Mutations in a minibinder against a Pyramidobacter zinc/iron-chelating domain-containing protein

The target is a zinc/iron-chelating domain-containing protein from Pyramidobacter.

Target sequence: MSSGPRRTARELPWWACGGLRFECLGCGRCCRGASGGIFMRPVEERRIAAALNLTAEQLRSRFETTRWRFPSLRETGCGRCVMNGDDGRCRVYACRPVECRTWPFWPELLESPQTWQAAAHRCPGMDSGPLWSPRRIAAVLAAHENYAEKLSREWRKEAR

Starting binder sequence: MSKYEMLEDELLDMILDGEDLEDLTPEEKQAHAIELAKKFGITEDEVKDVVSDNPAFRPMFAAN

All structures and outcomes here are computed predictions, not measurements, and real binding may differ.

The first step is M60R, in the binder's fourth helix, where Met60 rests against the target's Arg135 and Arg136. Predicted affinity is far lower, and the starting sequence remains the working design. The variant cannot be placed on the target with confidence. A positive charge beside these arginines is probably a poor substitute for a neutral chain that can lie along their hydrocarbon stems.

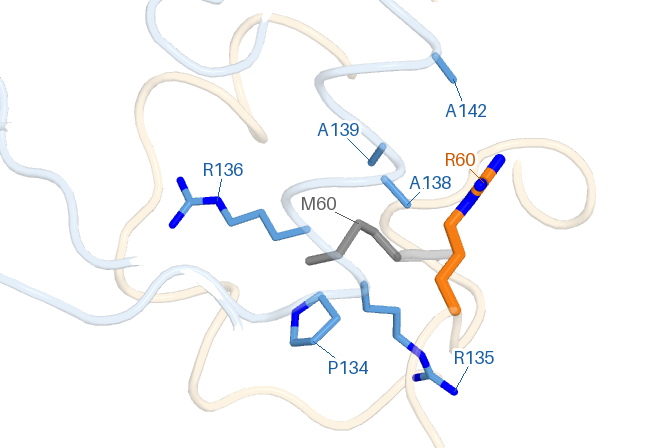
M60R overlaid on the earlier design's pose, with the old side chain in gray, the new one in orange and target residues, including Arg135 and Arg136, in blue. In every panel, a dashed line is a polar contact in that particular model; some don't hold up in repeat predictions, and the text doesn't count them.

E5W replaces a glutamate in the binder's first helix that forms a salt bridge with target Lys157 and lies near the like-charged target Glu154. The result is a predicted loss, so Glu5 stays. No reliable binding arrangement emerges. Giving up the salt bridge and adding a bulky ring may cost more than relief from the repulsion returns.

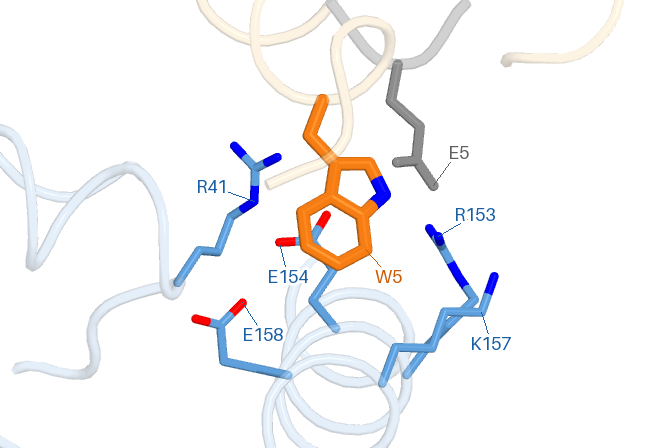
E5W with target residues Arg41, Glu154 and Lys157.

Binder Ala56, in the fourth helix, sits against the target's Ala142 and Ala143. With A56W, predicted affinity decreases, and the mutation is dropped. The binder's position becomes uncertain. Alanines facing each other let helices approach closely, which likely leaves too little room for tryptophan.

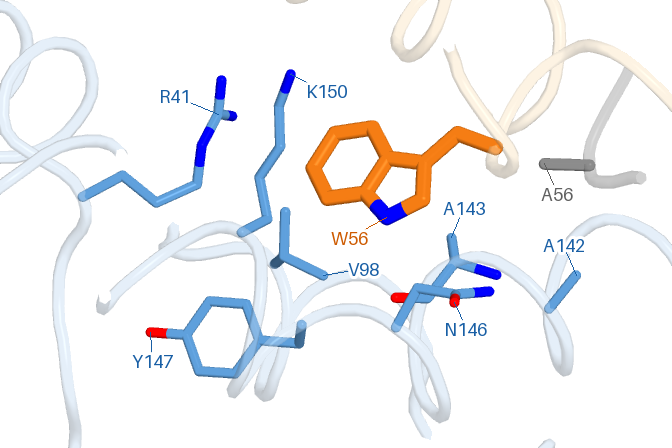
A56W among target residues including Ala142, Ala143 and Asn146.

K29R changes a lysine in the binder's second helix that has no consistent contact with the target. Predicted affinity increases, and Arg29 enters the working design. It lies against target Arg135 despite their shared charge. Elsewhere, binder Leu12 meets target Val98, while binder Gly18 loses a backbone hydrogen bond to target Arg136. The flat ends of arginines can stack, which may offset the repulsion here.

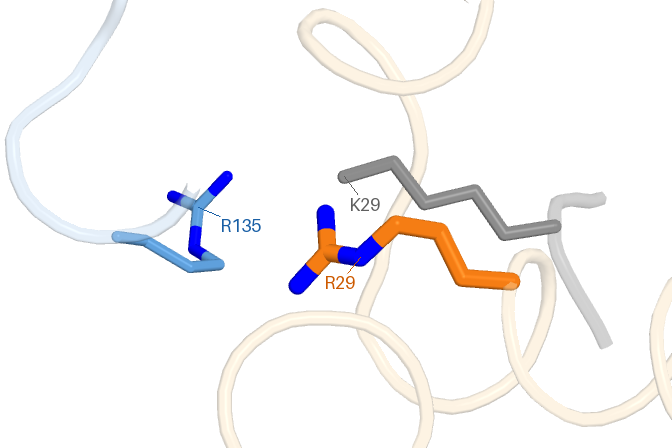
K29R beside the target's Arg135.

Ile15, in the binder's first helix, touches target Ala139 and makes a backbone hydrogen bond to target Arg136. I15D brings a large predicted loss and is not kept. The model finds no dependable placement for this variant. A likely cause is that aspartate removes a hydrophobic contact and sets a charge against alanine, which cannot compensate for the water that charge must shed.

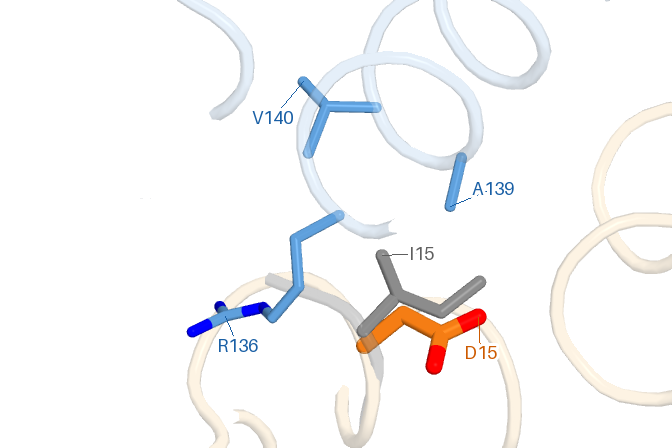
I15D facing target residues Arg136, Ala139 and Val140.

F57L alters a residue in the binder's fourth helix with no lasting target contact. Predicted affinity is higher, and the mutation is carried forward. Leu57 also stays off the target, but binder Leu12 now reaches target Ala143. Binder Asp9 gives up target Arg47 and replaces binder Glu8 as the partner of target Lys150. The benefit seems indirect, perhaps arising from how the binder's own helices settle together.

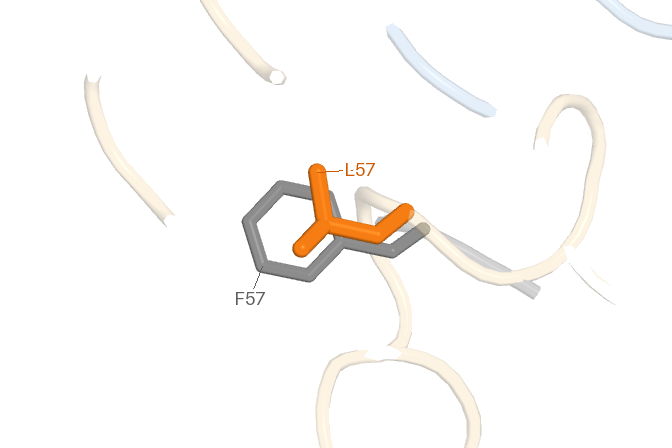
F57L, with no target residue near enough to show.

In the binder's second helix, A37G removes the methyl group of an alanine that does not regularly touch the target. Predicted affinity is about the same, and the working design keeps Ala37. Glycine adds no contact, and the flexibility it usually brings to a helix appears tolerable here.

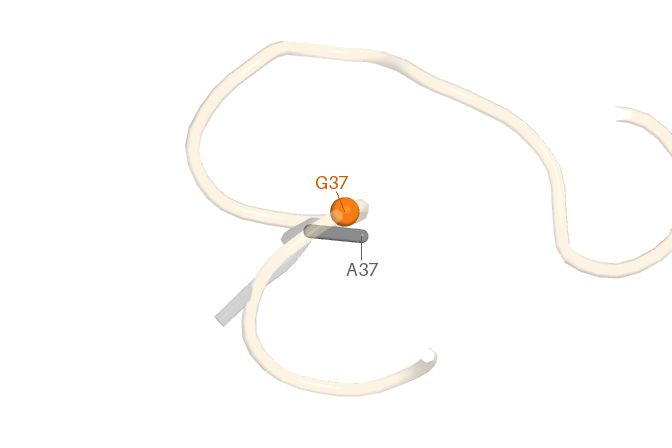
A37G, with no target residue within drawing distance.

M60D puts an acid where binder Met60 lies along the target's Arg135 and Arg136. Predicted affinity decreases sharply, so methionine stays. Asp60 does form a salt bridge with target Arg135, but binder Pro59 loses contact with that arginine, and binder Leu12 leaves target Ala143. Since both charges fare badly at position 60, nonpolar packing probably matters more here than charge matching.

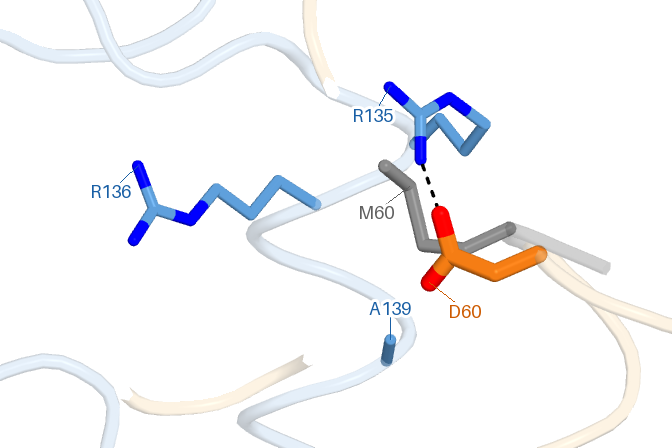
M60D next to target residues Arg135, Arg136 and Ala139.

Binder Pro59, in the fourth helix, contacts the target's Arg135, Ala138 and Ala139. P59I gives a predicted gain and joins the working design. Ile59 covers the same alanines without touching the arginine. Binder Asp20 takes over from binder Glu22 in hydrogen bonding to the backbone of target Ser133. Binder Glu8 and Asp9 return to target Lys150 and Arg47, respectively, and binder Leu12 leaves target Ala143. Isoleucine may suit both the helix and the small nonpolar patch better, though the rearranged contacts could also contribute.

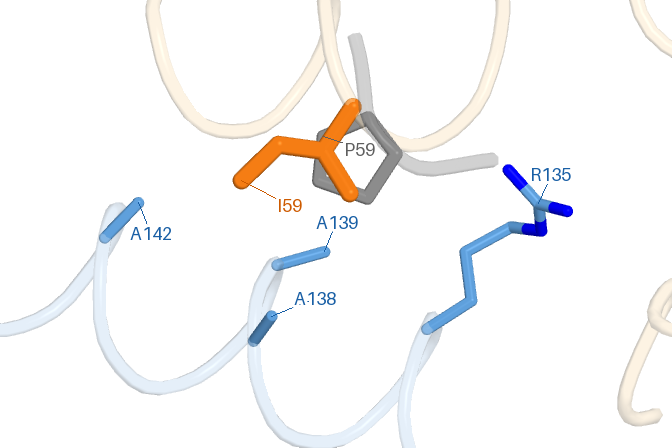
P59I with target residues Arg135, Ala138 and Ala139.

A62P falls in the binder's C-terminal loop, where Ala62 has no stable target contact. Predicted affinity is lower, and alanine is retained. Proline makes no contact either. Binder Met60 reaches target Ala139, but binder Asp20 loses its hydrogen bonding to target Ser133 and its contact with target Arg136. Proline's rigid backbone may shift how the binder sits, although the contacts show no direct cause.

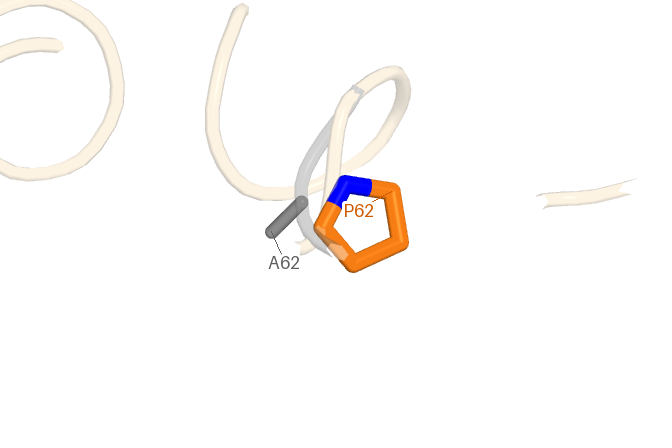
A62P, with no target residue close enough to appear.

Glu22, in the loop after the binder's first helix, leans on target Ser133 and forms a salt bridge with target Arg135. Under E22Y, predicted affinity is much lower, and the working design is unchanged. Tyr22 still touches the serine, but the salt bridge is gone and binder Asp20 detaches from target Ser133 and Arg136. New contacts from binder Ile59 and Met60 do not compensate. The large ring may be displacing the loop.

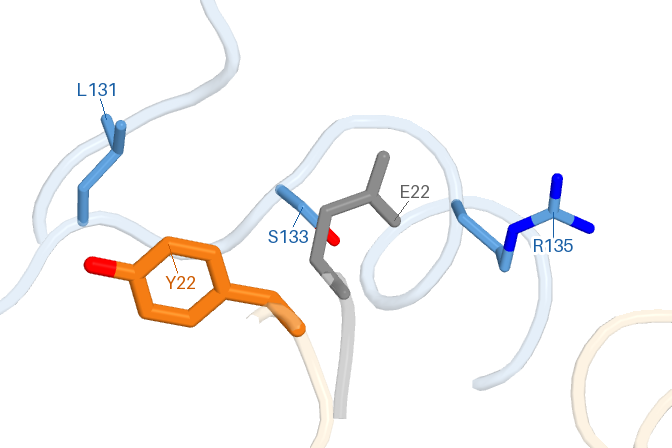
E22Y near target residues Leu131, Ser133 and Arg135.

E22H replaces the same binder glutamate, the neighbor of target Ser133 and Arg135, with histidine. Predicted affinity is essentially unchanged, and Glu22 stays. His22 touches the serine without a salt bridge, binder Asp20 keeps its contacts, and binder Ile59 adds a backbone hydrogen bond to target Arg135. This suggests that the salt bridge is dispensable and that tyrosine's cost comes from disturbing the loop.

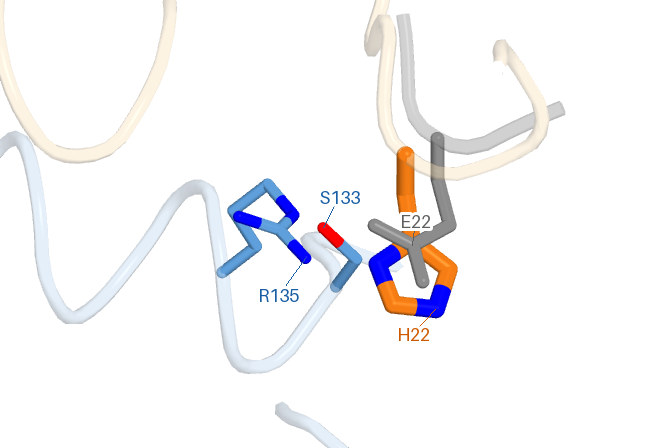
E22H beside the target's Ser133 and Arg135.

D13E lengthens an acid in the binder's first helix that pairs with target Arg101. A predicted loss follows, and the mutation is set aside. Glu13 keeps the salt bridge and binder Met60 gains target Ala139, but binder Asp20 comes away from target Ser133 and Arg136. Holding the same partner with a longer side chain may nudge the helix and the loop that follows it.

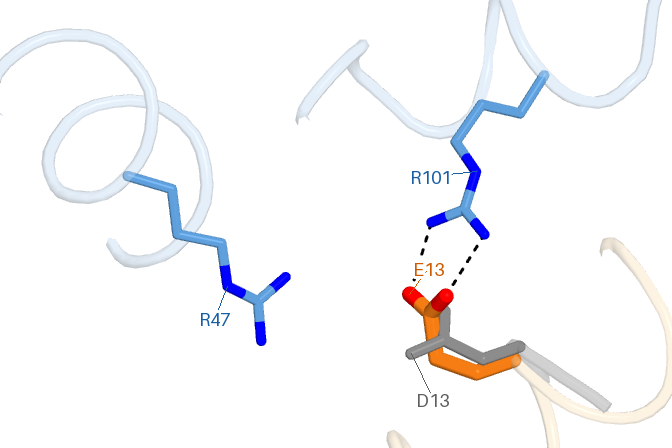
D13E with target residues Arg47 and Arg101.

At the binder's N-terminus, Met1 rests on target Val43. M1F lowers predicted affinity greatly and is not adopted. Phe1 touches the same valine, while binder Asp20 again loses its contacts and binder Met60 gains target Ala139. A rigid ring may fit less readily than flexible methionine, but the contacts do not explain the size of the loss.

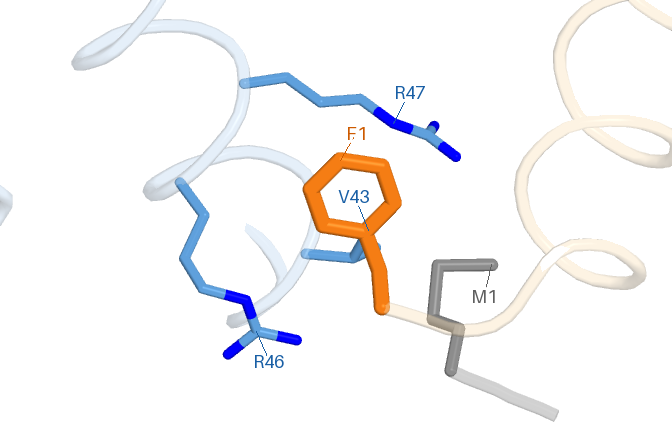
M1F near target residues Val43, Arg46 and Arg47.

E5D shortens binder Glu5, the first-helix residue that pairs with target Lys157 near target Glu154. Predicted affinity decreases, leaving the working design as it is. Asp5 keeps the salt bridge and avoids the like charge, and binder Glu22 and Met60 add contacts, yet binder Asp20 releases target Ser133 and Arg136. Taken with E5W, this suggests that the position needs glutamate's reach as well as its charge.

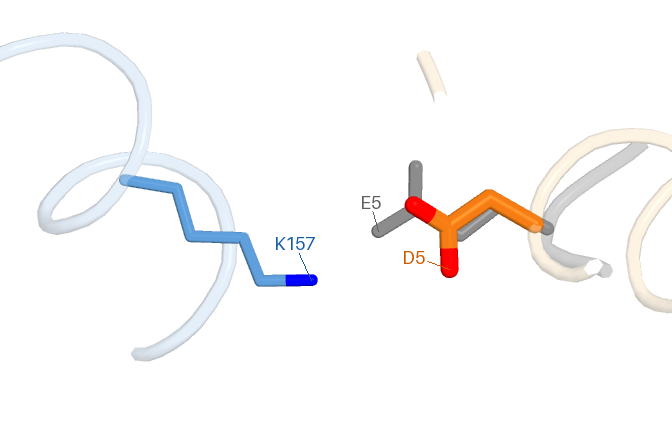
E5D opposite the target's Lys157.

Leu16, in the binder's first helix, nestles against the target's Arg101 and Val140. For L16D the predicted loss is large, and leucine stays. Asp16 forms a salt bridge with target Arg101 and a backbone hydrogen bond to target Arg136, but no longer meets the valine. Binder Asp17 loses its own bridge to target Arg101, and binder Gly18 and Asp20 lose hydrogen bonds. The new acid seems to compete with its neighbor while sacrificing hydrophobic packing.

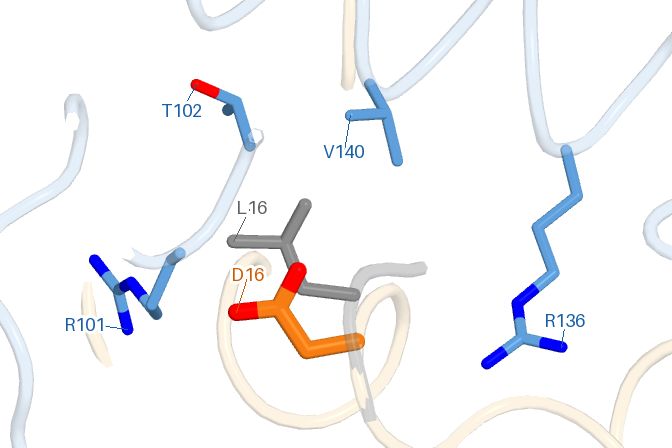
L16D among target residues Arg101, Thr102, Arg136 and Val140.

L16G removes the side chain that binder Leu16 sets against target Arg101 and Val140. Predicted affinity is far lower, and the mutation is discarded. Gly16 only grazes the target's Trp132 and Arg136. Binder Asp17 loses its salt bridge and binder Asp20 its hydrogen bonding to target Ser133, while binder Asp9 comes near the like-charged target Glu44. Both substitutions point to leucine's nonpolar bulk as a likely anchor for this end of the helix.

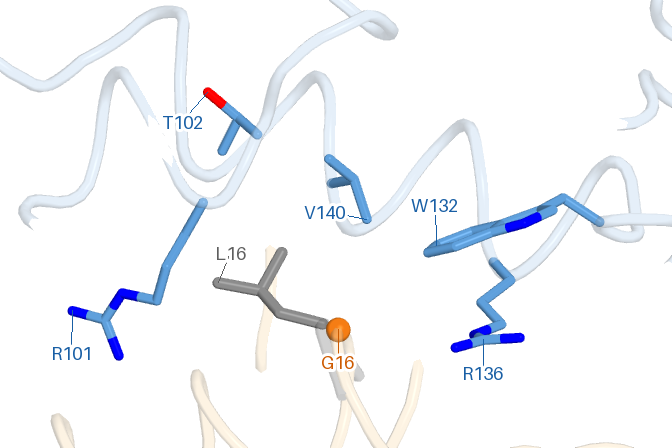
L16G with target residues including Arg101, Trp132, Arg136 and Val140.

I59F introduces an aromatic ring in the binder's fourth helix, where Ile59 covers target Ala138 and Ala139. The step yields a predicted loss, so Ile59 remains. Phe59 touches the same alanines and adds a backbone hydrogen bond to target Arg135. However, binder Asp9 loses target Arg47, and binder Glu22 engages target Arg136 and replaces binder Asp20 at the backbone of target Ser133. The ring is probably too large to fit without shifting the binder.

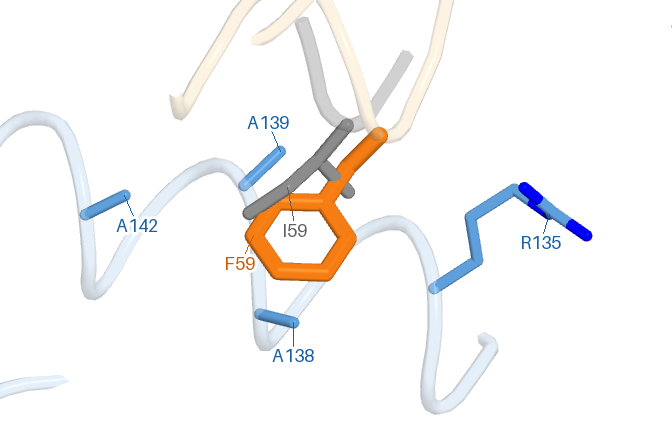
I59F facing target residues Arg135, Ala138, Ala139 and Ala142.

E22V places a small branched residue in the binder loop where Glu22 touches target Ser133 and pairs with target Arg135. Predicted affinity holds roughly level, and the mutation is not taken up. Val22 keeps the serine contact without the salt bridge. Binder Ile59 gains a backbone hydrogen bond to target Arg135, and binder Asp9 loses target Arg47. As with histidine, binder Asp20 is undisturbed, which may explain the tolerance.

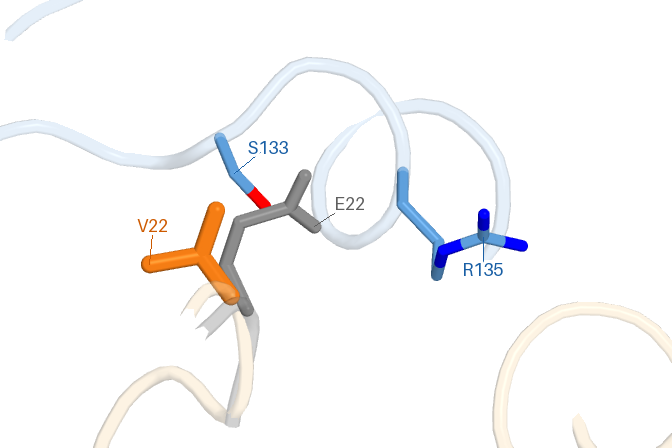
E22V next to the target's Ser133 and Arg135.

The best design overall carries K29R, F57L and P59I. Its predicted affinity is far higher than that of the starting binder, and its interface is modelled with confidence.

Final binder sequence: MSKYEMLEDELLDMILDGEDLEDLTPEERQAHAIELAKKFGITEDEVKDVVSDNPALRIMFAAN

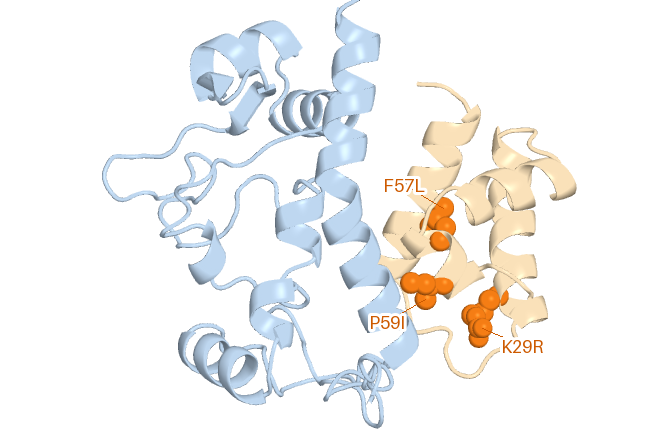
The whole final complex, with the target in pale blue, the binder in pale orange and the side chains from K29R, F57L and P59I as orange spheres.

The predictions favor a binder that meets this arginine-rich target with a nonpolar center and acids around it. Binder Ile15, Leu16 and Met60 supply that center, against the target's Ala139, Val140, Arg101, Arg135 and Arg136. Every charged replacement tried at these positions gives a large predicted loss, even when it forms a salt bridge. Size appears to matter over the target's Ala138, Ala139, Ala142 and Ala143: alanine is preferred to tryptophan at binder position 56, and isoleucine to proline or phenylalanine at 59.

Around that center, binder Glu5 pairs with target Lys157, Glu8 with target Lys150, Asp9 with target Arg41 and Arg47, and Asp13 and Asp17 with target Arg101. Acid length counts where it is tested, with glutamate favored at 5 and aspartate at 13. The predictions also prefer methionine to phenylalanine at binder position 1, arginine to lysine at 29, and leucine to phenylalanine at 57, away from the interface.

The hydrogen bond from binder Asp20 to the backbone of target Ser133 looks worth preserving. It disappears in every predicted loss after P59I, although Asp20 itself is never mutated and may simply signal a well-seated binder. Nearby, binder position 22 accepts glutamate, histidine or valine. The predictions argue against charging or hollowing out the nonpolar center, placing proline at binder position 62, and putting large aromatic rings at binder positions 1, 5, 22, 56 or 59.